Mutating a nanobody against a DUF7673 family protein

The target is a DUF7673 family protein from Comamonadaceae, possibly just one domain of it: MRPWHPTAEQLDALAKLWQLGQGDSSGEKAAAKLLLGLYNGRRFPFDLTDLRLLDEANLARALLVLEMDARPRQEVHELLGMIFQHPRGHFGDEFEWRAYELRLKGRTKKAFLPERARLCPVERV

The starting binder is a 113-residue nanobody (VHH): EVQLVESGGGVVQPGGSLRLSCVASRISFRLFIAAWYRQTPGNQRDWLATIYGGGITQYADSVKGRFTVSRDNAKNTVYLQMNSLRPEDTALYYCRDTLRDYWGQGTLVTVSS

Backbone model:
């Protein structure tokens, strides 16, 4: 088994896309929906044409994250938990809440109400 | 806005050690993803190391085994421990908040006999 090491550039891209995805513009929602698709593609299928809503810098970040997650040892919500030092070690509740906020219906679990005050960037925006 | 202040630079002989500090203010320390860079005249800034809130560290191949990045959350401080210094490590060293793209002023390290 080979050790898996996301590059610094890949982790930076993931962190920045997560932060971007907490906003309300079409490009910001596209970043959120991309990450939701990586988190759970069956529940949150991603429309590839939404990549067209990203500016050049954020498209480059999206491509880095897609490369990183193509052969993962850890899921994006677990990586984000390590990046931002989440008290439970992962961002599962934050992903579920974001899906709820975006009205991505069907399988969104309301039980993942936000526990995000001082520990998640989205709660400060 | 975030303010980053580096310190600890100076003159050291080859084989010596230095510890750089970067104090961050006006940011939740959990959100502080710190990276160290260095720059020599006429060149772009070279990435050296990154440390994340959860303690993940990453290093450039050129400094692996000689440099160690660490953080002290109580002091809002990130450190770069530099061992086995060589003349080619002479540079201006910068701390960066990678998430918000803020840079410190830099601290000069000179490795000279």
């Amino acid at each position: 088994m080979r050790p898996w090491h996301p590059t610094a550039e890949q982790l930076d891209a993931l962190a920045k896309l997560w932060q971007l995805g907490q906003g309300d513009s079409s490009g910001e929602k596209a970043a959120a929906k991309l990450l939701l698709g990586l988190y759970n593609g069956r529940r949150f299928p991603f429309d590839l044409t939404d990549l067209r809503l990203l500016d050049e810098a954020n498209l480059a970040r999206a491509l880095l994250v897609l490369e990183m997650d193509a052969r993962p040892r850890q899921e994006v919500h677990e990586l984000l938990g390590m990046i931002f030092q989440h008290p439970r070690g992962h961002f599962g509740d934050e992903f579920e809440w974001r899906a709820y906020e975006l009205r991505l219906k069907g399988r969104t679990k309301k039980a993942f109400l936000p526990e995000r005050a001082r520990l998640c960037p989205v709660e400060r925006v | 806005e975030v303010q980053l202040v580096e310190s600890g630079g100076g003159v050291v002989q080859p084989g010596g050690s230095l510890r750089l500090s970067c104090v961050a203010s006006r940011i939740s320390f959990r959100l502080f993803i710190a990276a160290w860079y260095r720059q020599t005249p006429g060149n772009q800034r070279d990435w050296l190391a990154t440390i994340y809130g959860g303690g993940i560290t990453q290093y450039a191949d050129s400094v692996k085994g000689r440099f160690t990045v660490s953080r002290d959350n109580a002091k809002n401080t990130v450190y770069l421990q530099m061992n086995s210094l060589r003349p080619e490590d002479t540079a201006l060293y910068y701390c960066r908040d990678t998430l918000r793209d803020y840079w410190g002023q830099g601290t000069l390290v000179t490795v000279s006999s």

Numbering runs sequentially along each chain, without an antibody scheme. The site combines a helical stretch of the target from A8 to Q19, a helix end and loop from G81 to Q85, and a loop near the C-terminus. The binder's CDR1 sits by target F84, CDR2 by M82 and I83, and CDR3 by A15, K16 and Q19. Nothing here has been assayed: all structures and effects on binding are computed predictions.

The I33R variant is predicted to leave this binder less able to bind the target. In CDR1, I33 rests against target I83 and F84, whereas the arginine version cannot be placed reliably on the target. Burying a charge against these hydrophobic residues is probably costly.

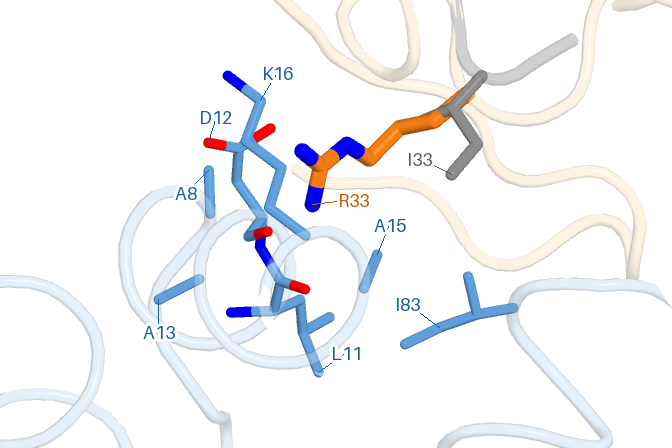
I33R laid onto the earlier pose near target I83, with the old side chain gray, the new one orange and target residues blue. Throughout, dashed lines are the polar contacts of just the one model drawn; the text follows the consensus of the predictions, so the two can differ.

Introducing R30D into the binder decreases its predicted affinity. R30, also in CDR1, hydrogen bonds to the backbone of target F84 and lies against Q85. The variant has no dependable binding geometry, but a short, acidic side chain is unlikely to reproduce that bond.

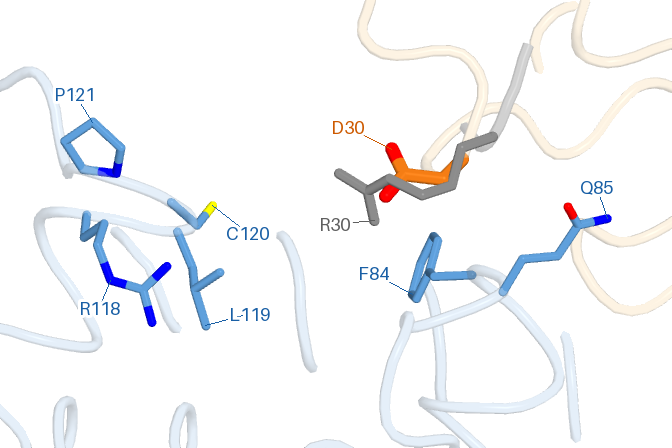
R30D near target F84, Q85 and L119.

Summary for R30Y: a predicted setback. Tyrosine is large and can donate a hydrogen bond, yet its complex is also uncertain. A rigid ring may be unable to follow arginine's path past target Q85.

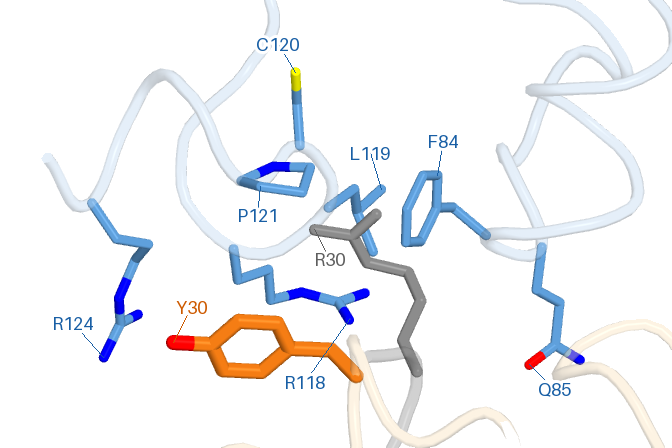
R30Y laid onto the earlier pose near target F84, Q85 and R118.

The R30M variant is expected to bind less well, again without a clear placement. Methionine is long and flexible but lacks a hydrogen bond donor. Together, the three replacements suggest that this position needs both reach and arginine's polar tip, so R30 stays.

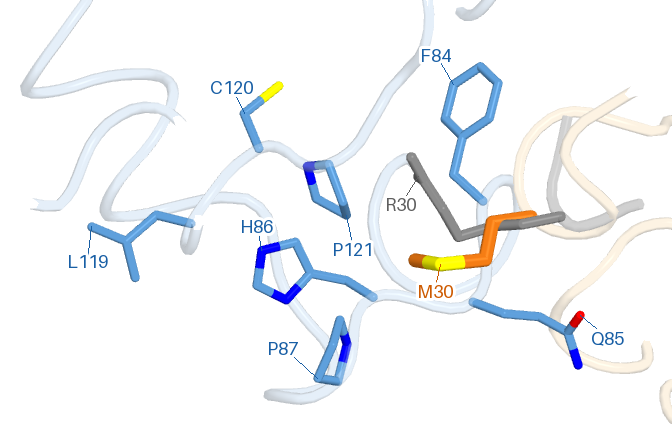
R30M near target F84, Q85 and H86.

Introducing G54D lowers the computed affinity. G54 in CDR2 makes a backbone-to-backbone hydrogen bond with target M82, and the aspartate version finds no convincing fit. An added side chain may crowd this close approach or disfavor a turn that glycine allows. The starting design remains the current lead.

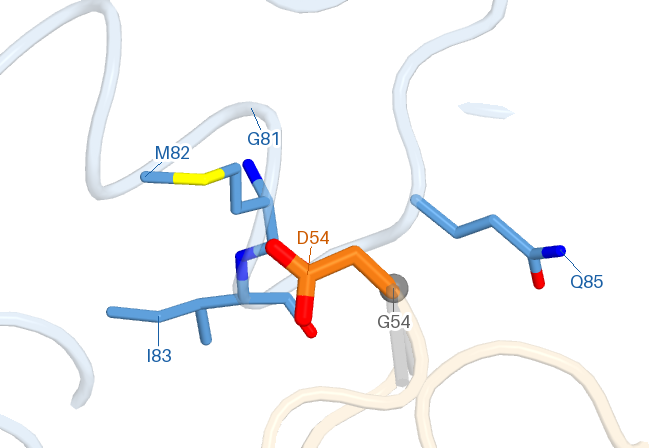
G54D laid onto the earlier pose near target G81, M82 and I83.

Summary for L31F with G53A: a predicted improvement. In CDR1, L31 touches only target F84, while F31 also reaches P121, V122 and E123. In CDR2, A53 keeps glycine's backbone bond to I83, adds contact with F84 and bonds through its backbone to Q85. Binder R30 and G54 gain backbone bonds to Q85 and I83, respectively. The extra nonpolar bulk plausibly seats both loops better, though this variant cannot divide the credit. Both mutations enter the current lead.

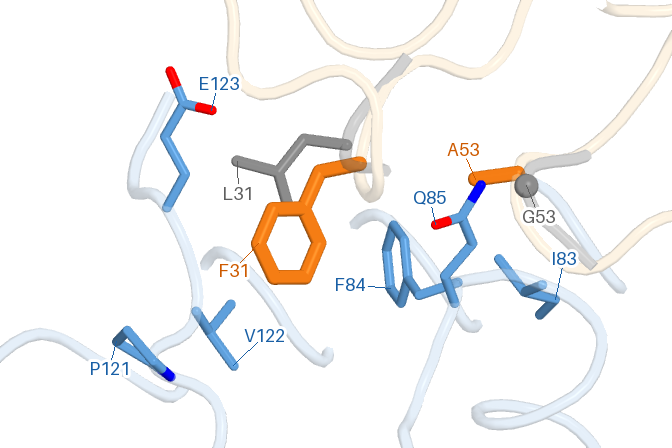
L31F and G53A with target I83, F84, Q85 and P121 to E123.

The T98S variant is expected to bind about as well as the current lead. Either residue at this CDR3 position only grazes target D12 and K16, so threonine's methyl seems to add little. Target E123 gains a hydrogen bond to binder S28 and loses a salt bridge to binder R100. T98 stays.

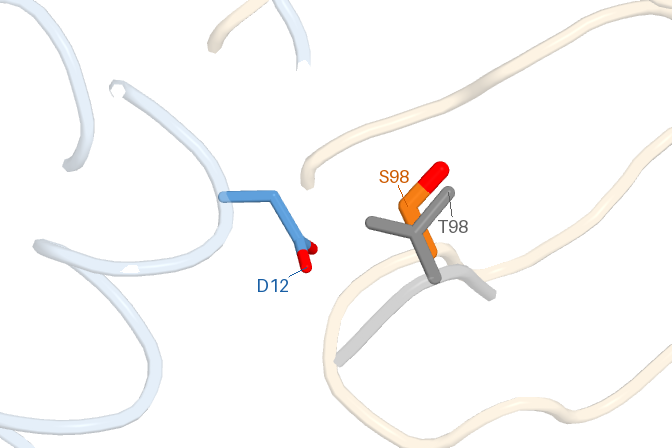
T98S beside target D12.

Introducing S28D increases the predicted affinity. S28 in CDR1 has a backbone hydrogen bond to target E123, whereas D28 makes no persistent contact, and the R100 salt bridge to E123 disappears too. The contacts do not explain this gain. D28 is carried forward.

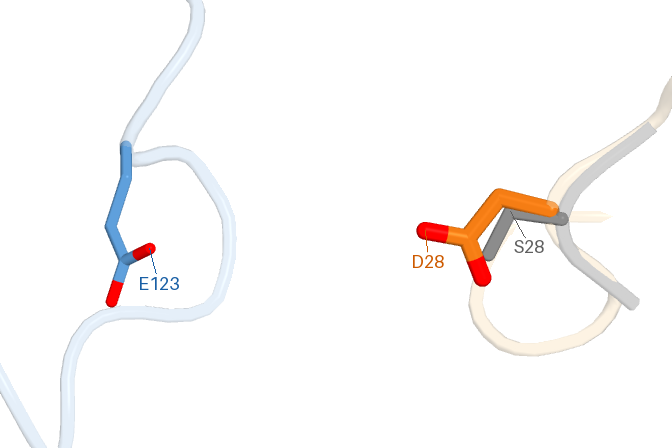
S28D near target E123.

Summary for T98L: a predicted setback. In this comparison T98 bonds through its backbone to target K16, while leucine merely brushes D12 and K16. A larger, greasy side chain probably suits these charged neighbors poorly and may displace the backbone.

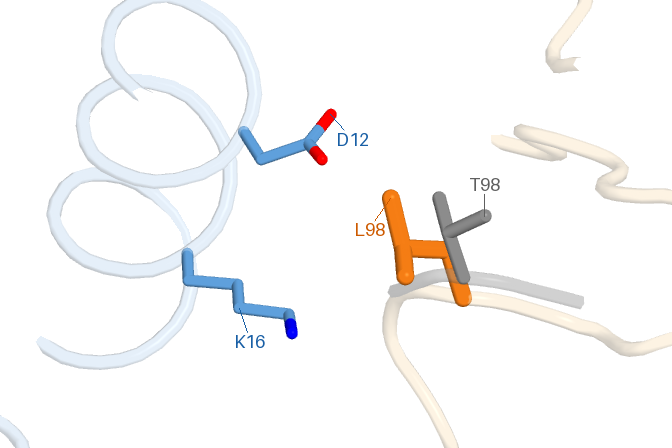
T98L beside target D12 and K16.

The R100F variant is predicted to be better able to bind. R100 in CDR3 has no lasting target contact in the current lead, but phenylalanine lies against Q19, P121, V122 and E123. Binder V2 also gains contact with target R124, and binder R26 and N73 gain hydrogen bonds to V125 and Q85, respectively. A flat ring likely makes better use of the proline and valine surface than a mobile, charged side chain. F100 joins the current lead.

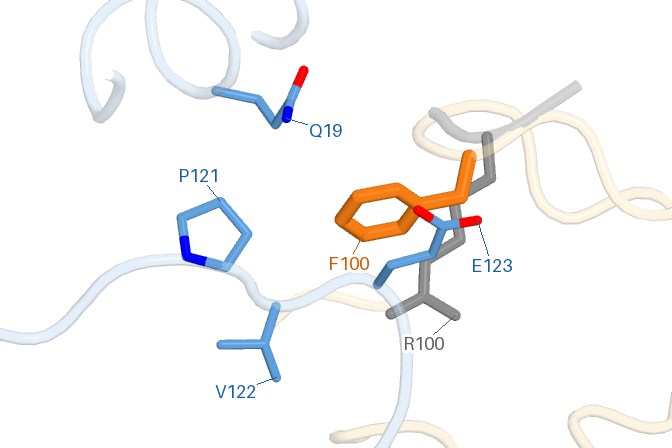
R100F with target Q19, P121, V122 and E123.

Introducing F31I sharply decreases the modelled affinity. F31 now touches target F84, F91, L119, C120 and P121, of which isoleucine retains only F84 and P121. The hydrogen bonds from binder R26, A53 and N73 to V125 and Q85 go as well, although framework W47 gains contact with target A8. The smaller, branched side chain seems unable to fill the space between the target's loops.

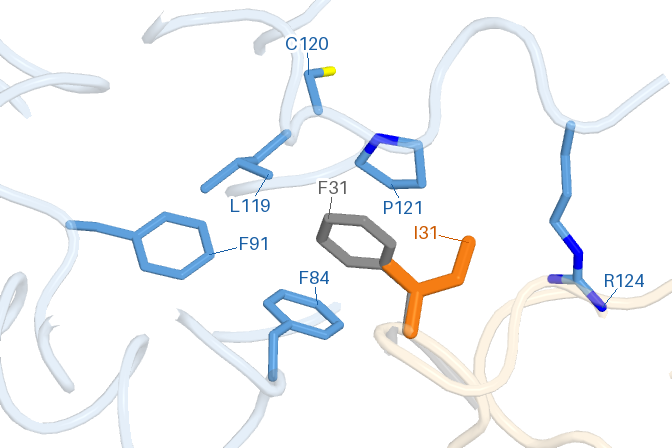
F31I with target F84, F91 and L119 to P121.

Summary for I56F: probably a setback, as modelled. I56 in CDR2 sits against target L11 and M82, and phenylalanine keeps both and adds H5. T98 gains a backbone bond to K16, but the binder's R26 and N73 bonds and its F31 contact with target F91 are lost. The larger ring may shift the binder slightly. I56 stays.

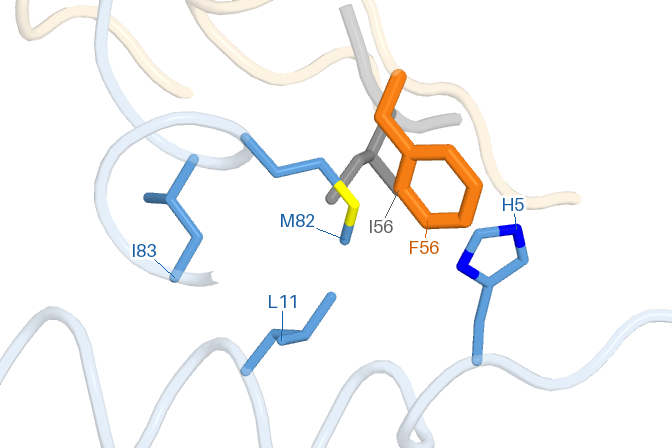
I56F with target H5, L11 and M82.

The F31L variant is expected to be far less able to bind. Leucine keeps F31's partners except F91, but the binder loses the A53 bond to Q85 and the V2 and R26 contacts with the target's tail. Since A53 is still present, this reversion shows that F31 matters in its own right in the current lead. Isoleucine and leucine both fall short, suggesting that the ring's size and shape count beyond hydrophobicity.

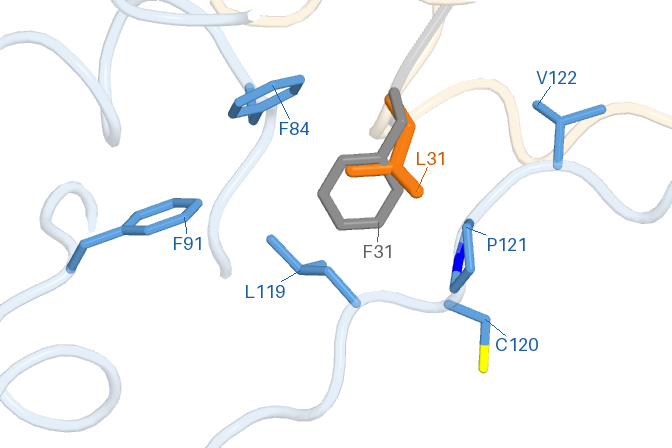
F31L with target F84, F91 and L119 to V122.

Introducing Q58E greatly reduces the predicted affinity. Q58 in CDR2 leans on target A8, and the glutamate version yields no trustworthy complex. The two residues are almost the same size, so the likely culprit is the negative charge, on a helix that also carries target E9 and D12.

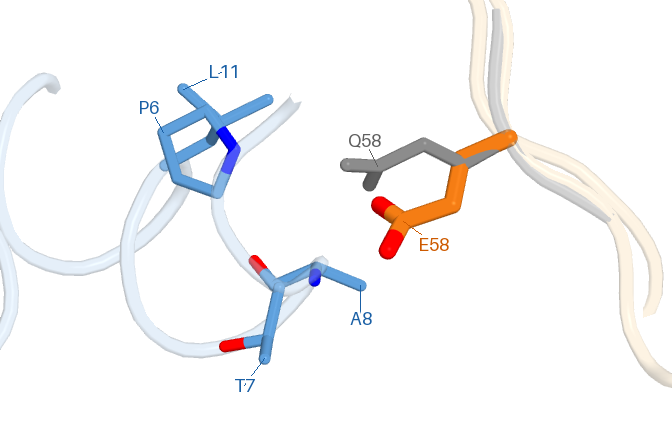
Q58E laid onto the earlier pose near target P6, T7 and A8.

Summary for Q58A: a predicted improvement. Alanine hardly reaches target A8, but binder W47 now rests against it, and binder Y52 hydrogen bonds to both the A8 backbone and D12. A small, neutral residue may let those neighbors settle onto the helix. The R26 bond to V125, the N73 bond to Q85 and the F31 contact with F91 are lost, so none appears essential. A58 enters the current lead.

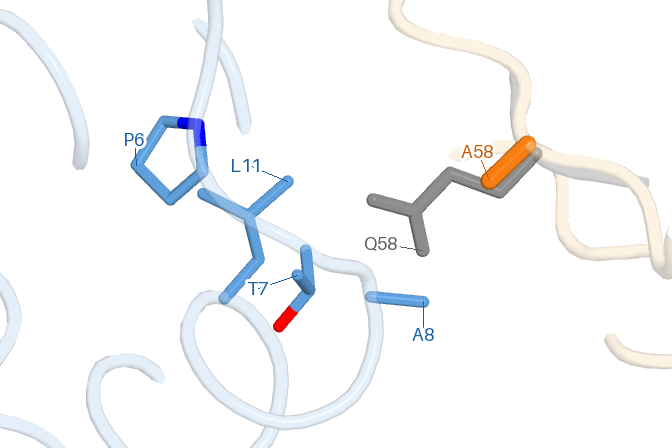
Q58A near target P6, T7, A8 and L11.

The variant combining R30Y and F31D is predicted to be far less able to bind. In the current lead, R30 lies along target Q85 and L119 with a backbone bond to Q85, and F31 covers F84 and L119 to P121. The variant cannot be positioned with any certainty. Aspartate looks ill suited to that hydrophobic surface, but R30Y was unfavorable alone, so the blame cannot be apportioned.

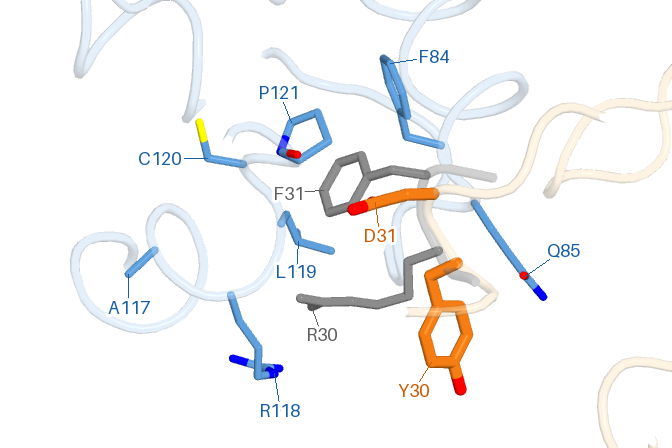
R30Y and F31D near target F84, Q85 and L119 to P121.

Introducing R30Y with G55R strongly decreases the computed affinity and leaves the binding geometry unresolved. G55 in CDR2 only skims target M82. Arginine might disturb that turn, but it is not tested alone, and losing R30 could account for the result.

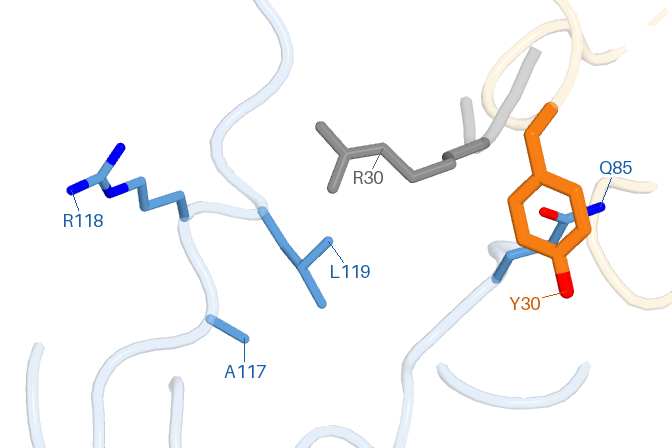
R30Y laid onto the earlier pose near target Q85, R118 and L119.

Summary for T98S, now in the updated lead: a neutral change in predicted binding. Serine keeps the backbone bond to target K16 but gives up threonine's contact with D12. Binder R96 also no longer sits close to the like-charged K16, which may offset that loss. T98 is retained.

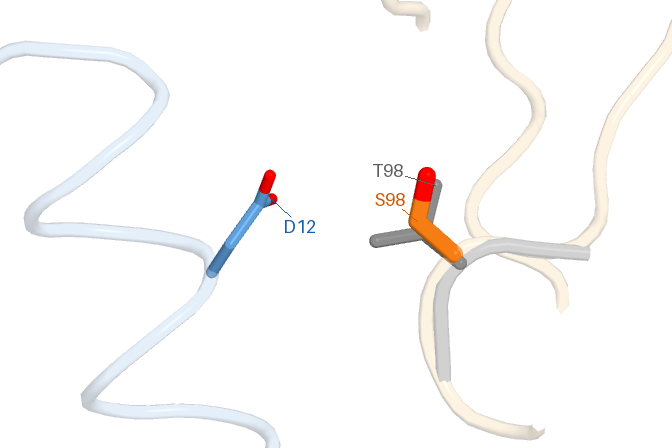
T98S in the updated lead, beside target D12.

The best design overall carries S28D, L31F, G53A, Q58A and R100F. It is predicted to bind far better than the start, with a confidently modelled interface: EVQLVESGGGVVQPGGSLRLSCVASRIDFRFFIAAWYRQTPGNQRDWLATIYAGGITAYADSVKGRFTVSRDNAKNTVYLQMNSLRPEDTALYYCRDTLFDYWGQGTLVTVSS

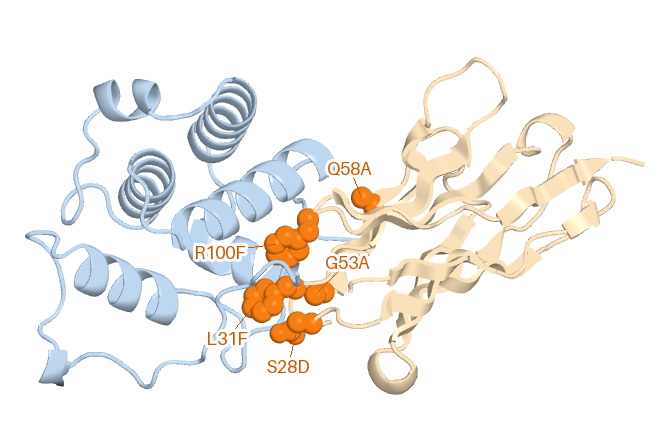
The final complex, with the target pale blue, the binder pale orange and side chains that differ from the start as orange spheres.

The predictions favor a binder that covers the hydrophobic surface around target I83, F84 and P121. That means phenylalanine at binder positions 31 and 100, supported by I33 and L99. They also favor backbone hydrogen bonds along target M82 to Q85, made by R30 and the small residues A53 and G54, with arginine preferred over every alternative tried at 30.

Along the target's first helix, the modelled preference is for alanine at binder position 58, alongside W47 and Y52, and probably isoleucine over phenylalanine at 56. Threonine or serine suits 98, next to target K16, which also forms a salt bridge with binder D101. Aspartate at 28 is favored for reasons that remain unclear. The changes to avoid, by these predictions, are arginine at 33, acidic residues at 54 or 58, leucine at 98 and a smaller aliphatic side chain in place of the ring at 31.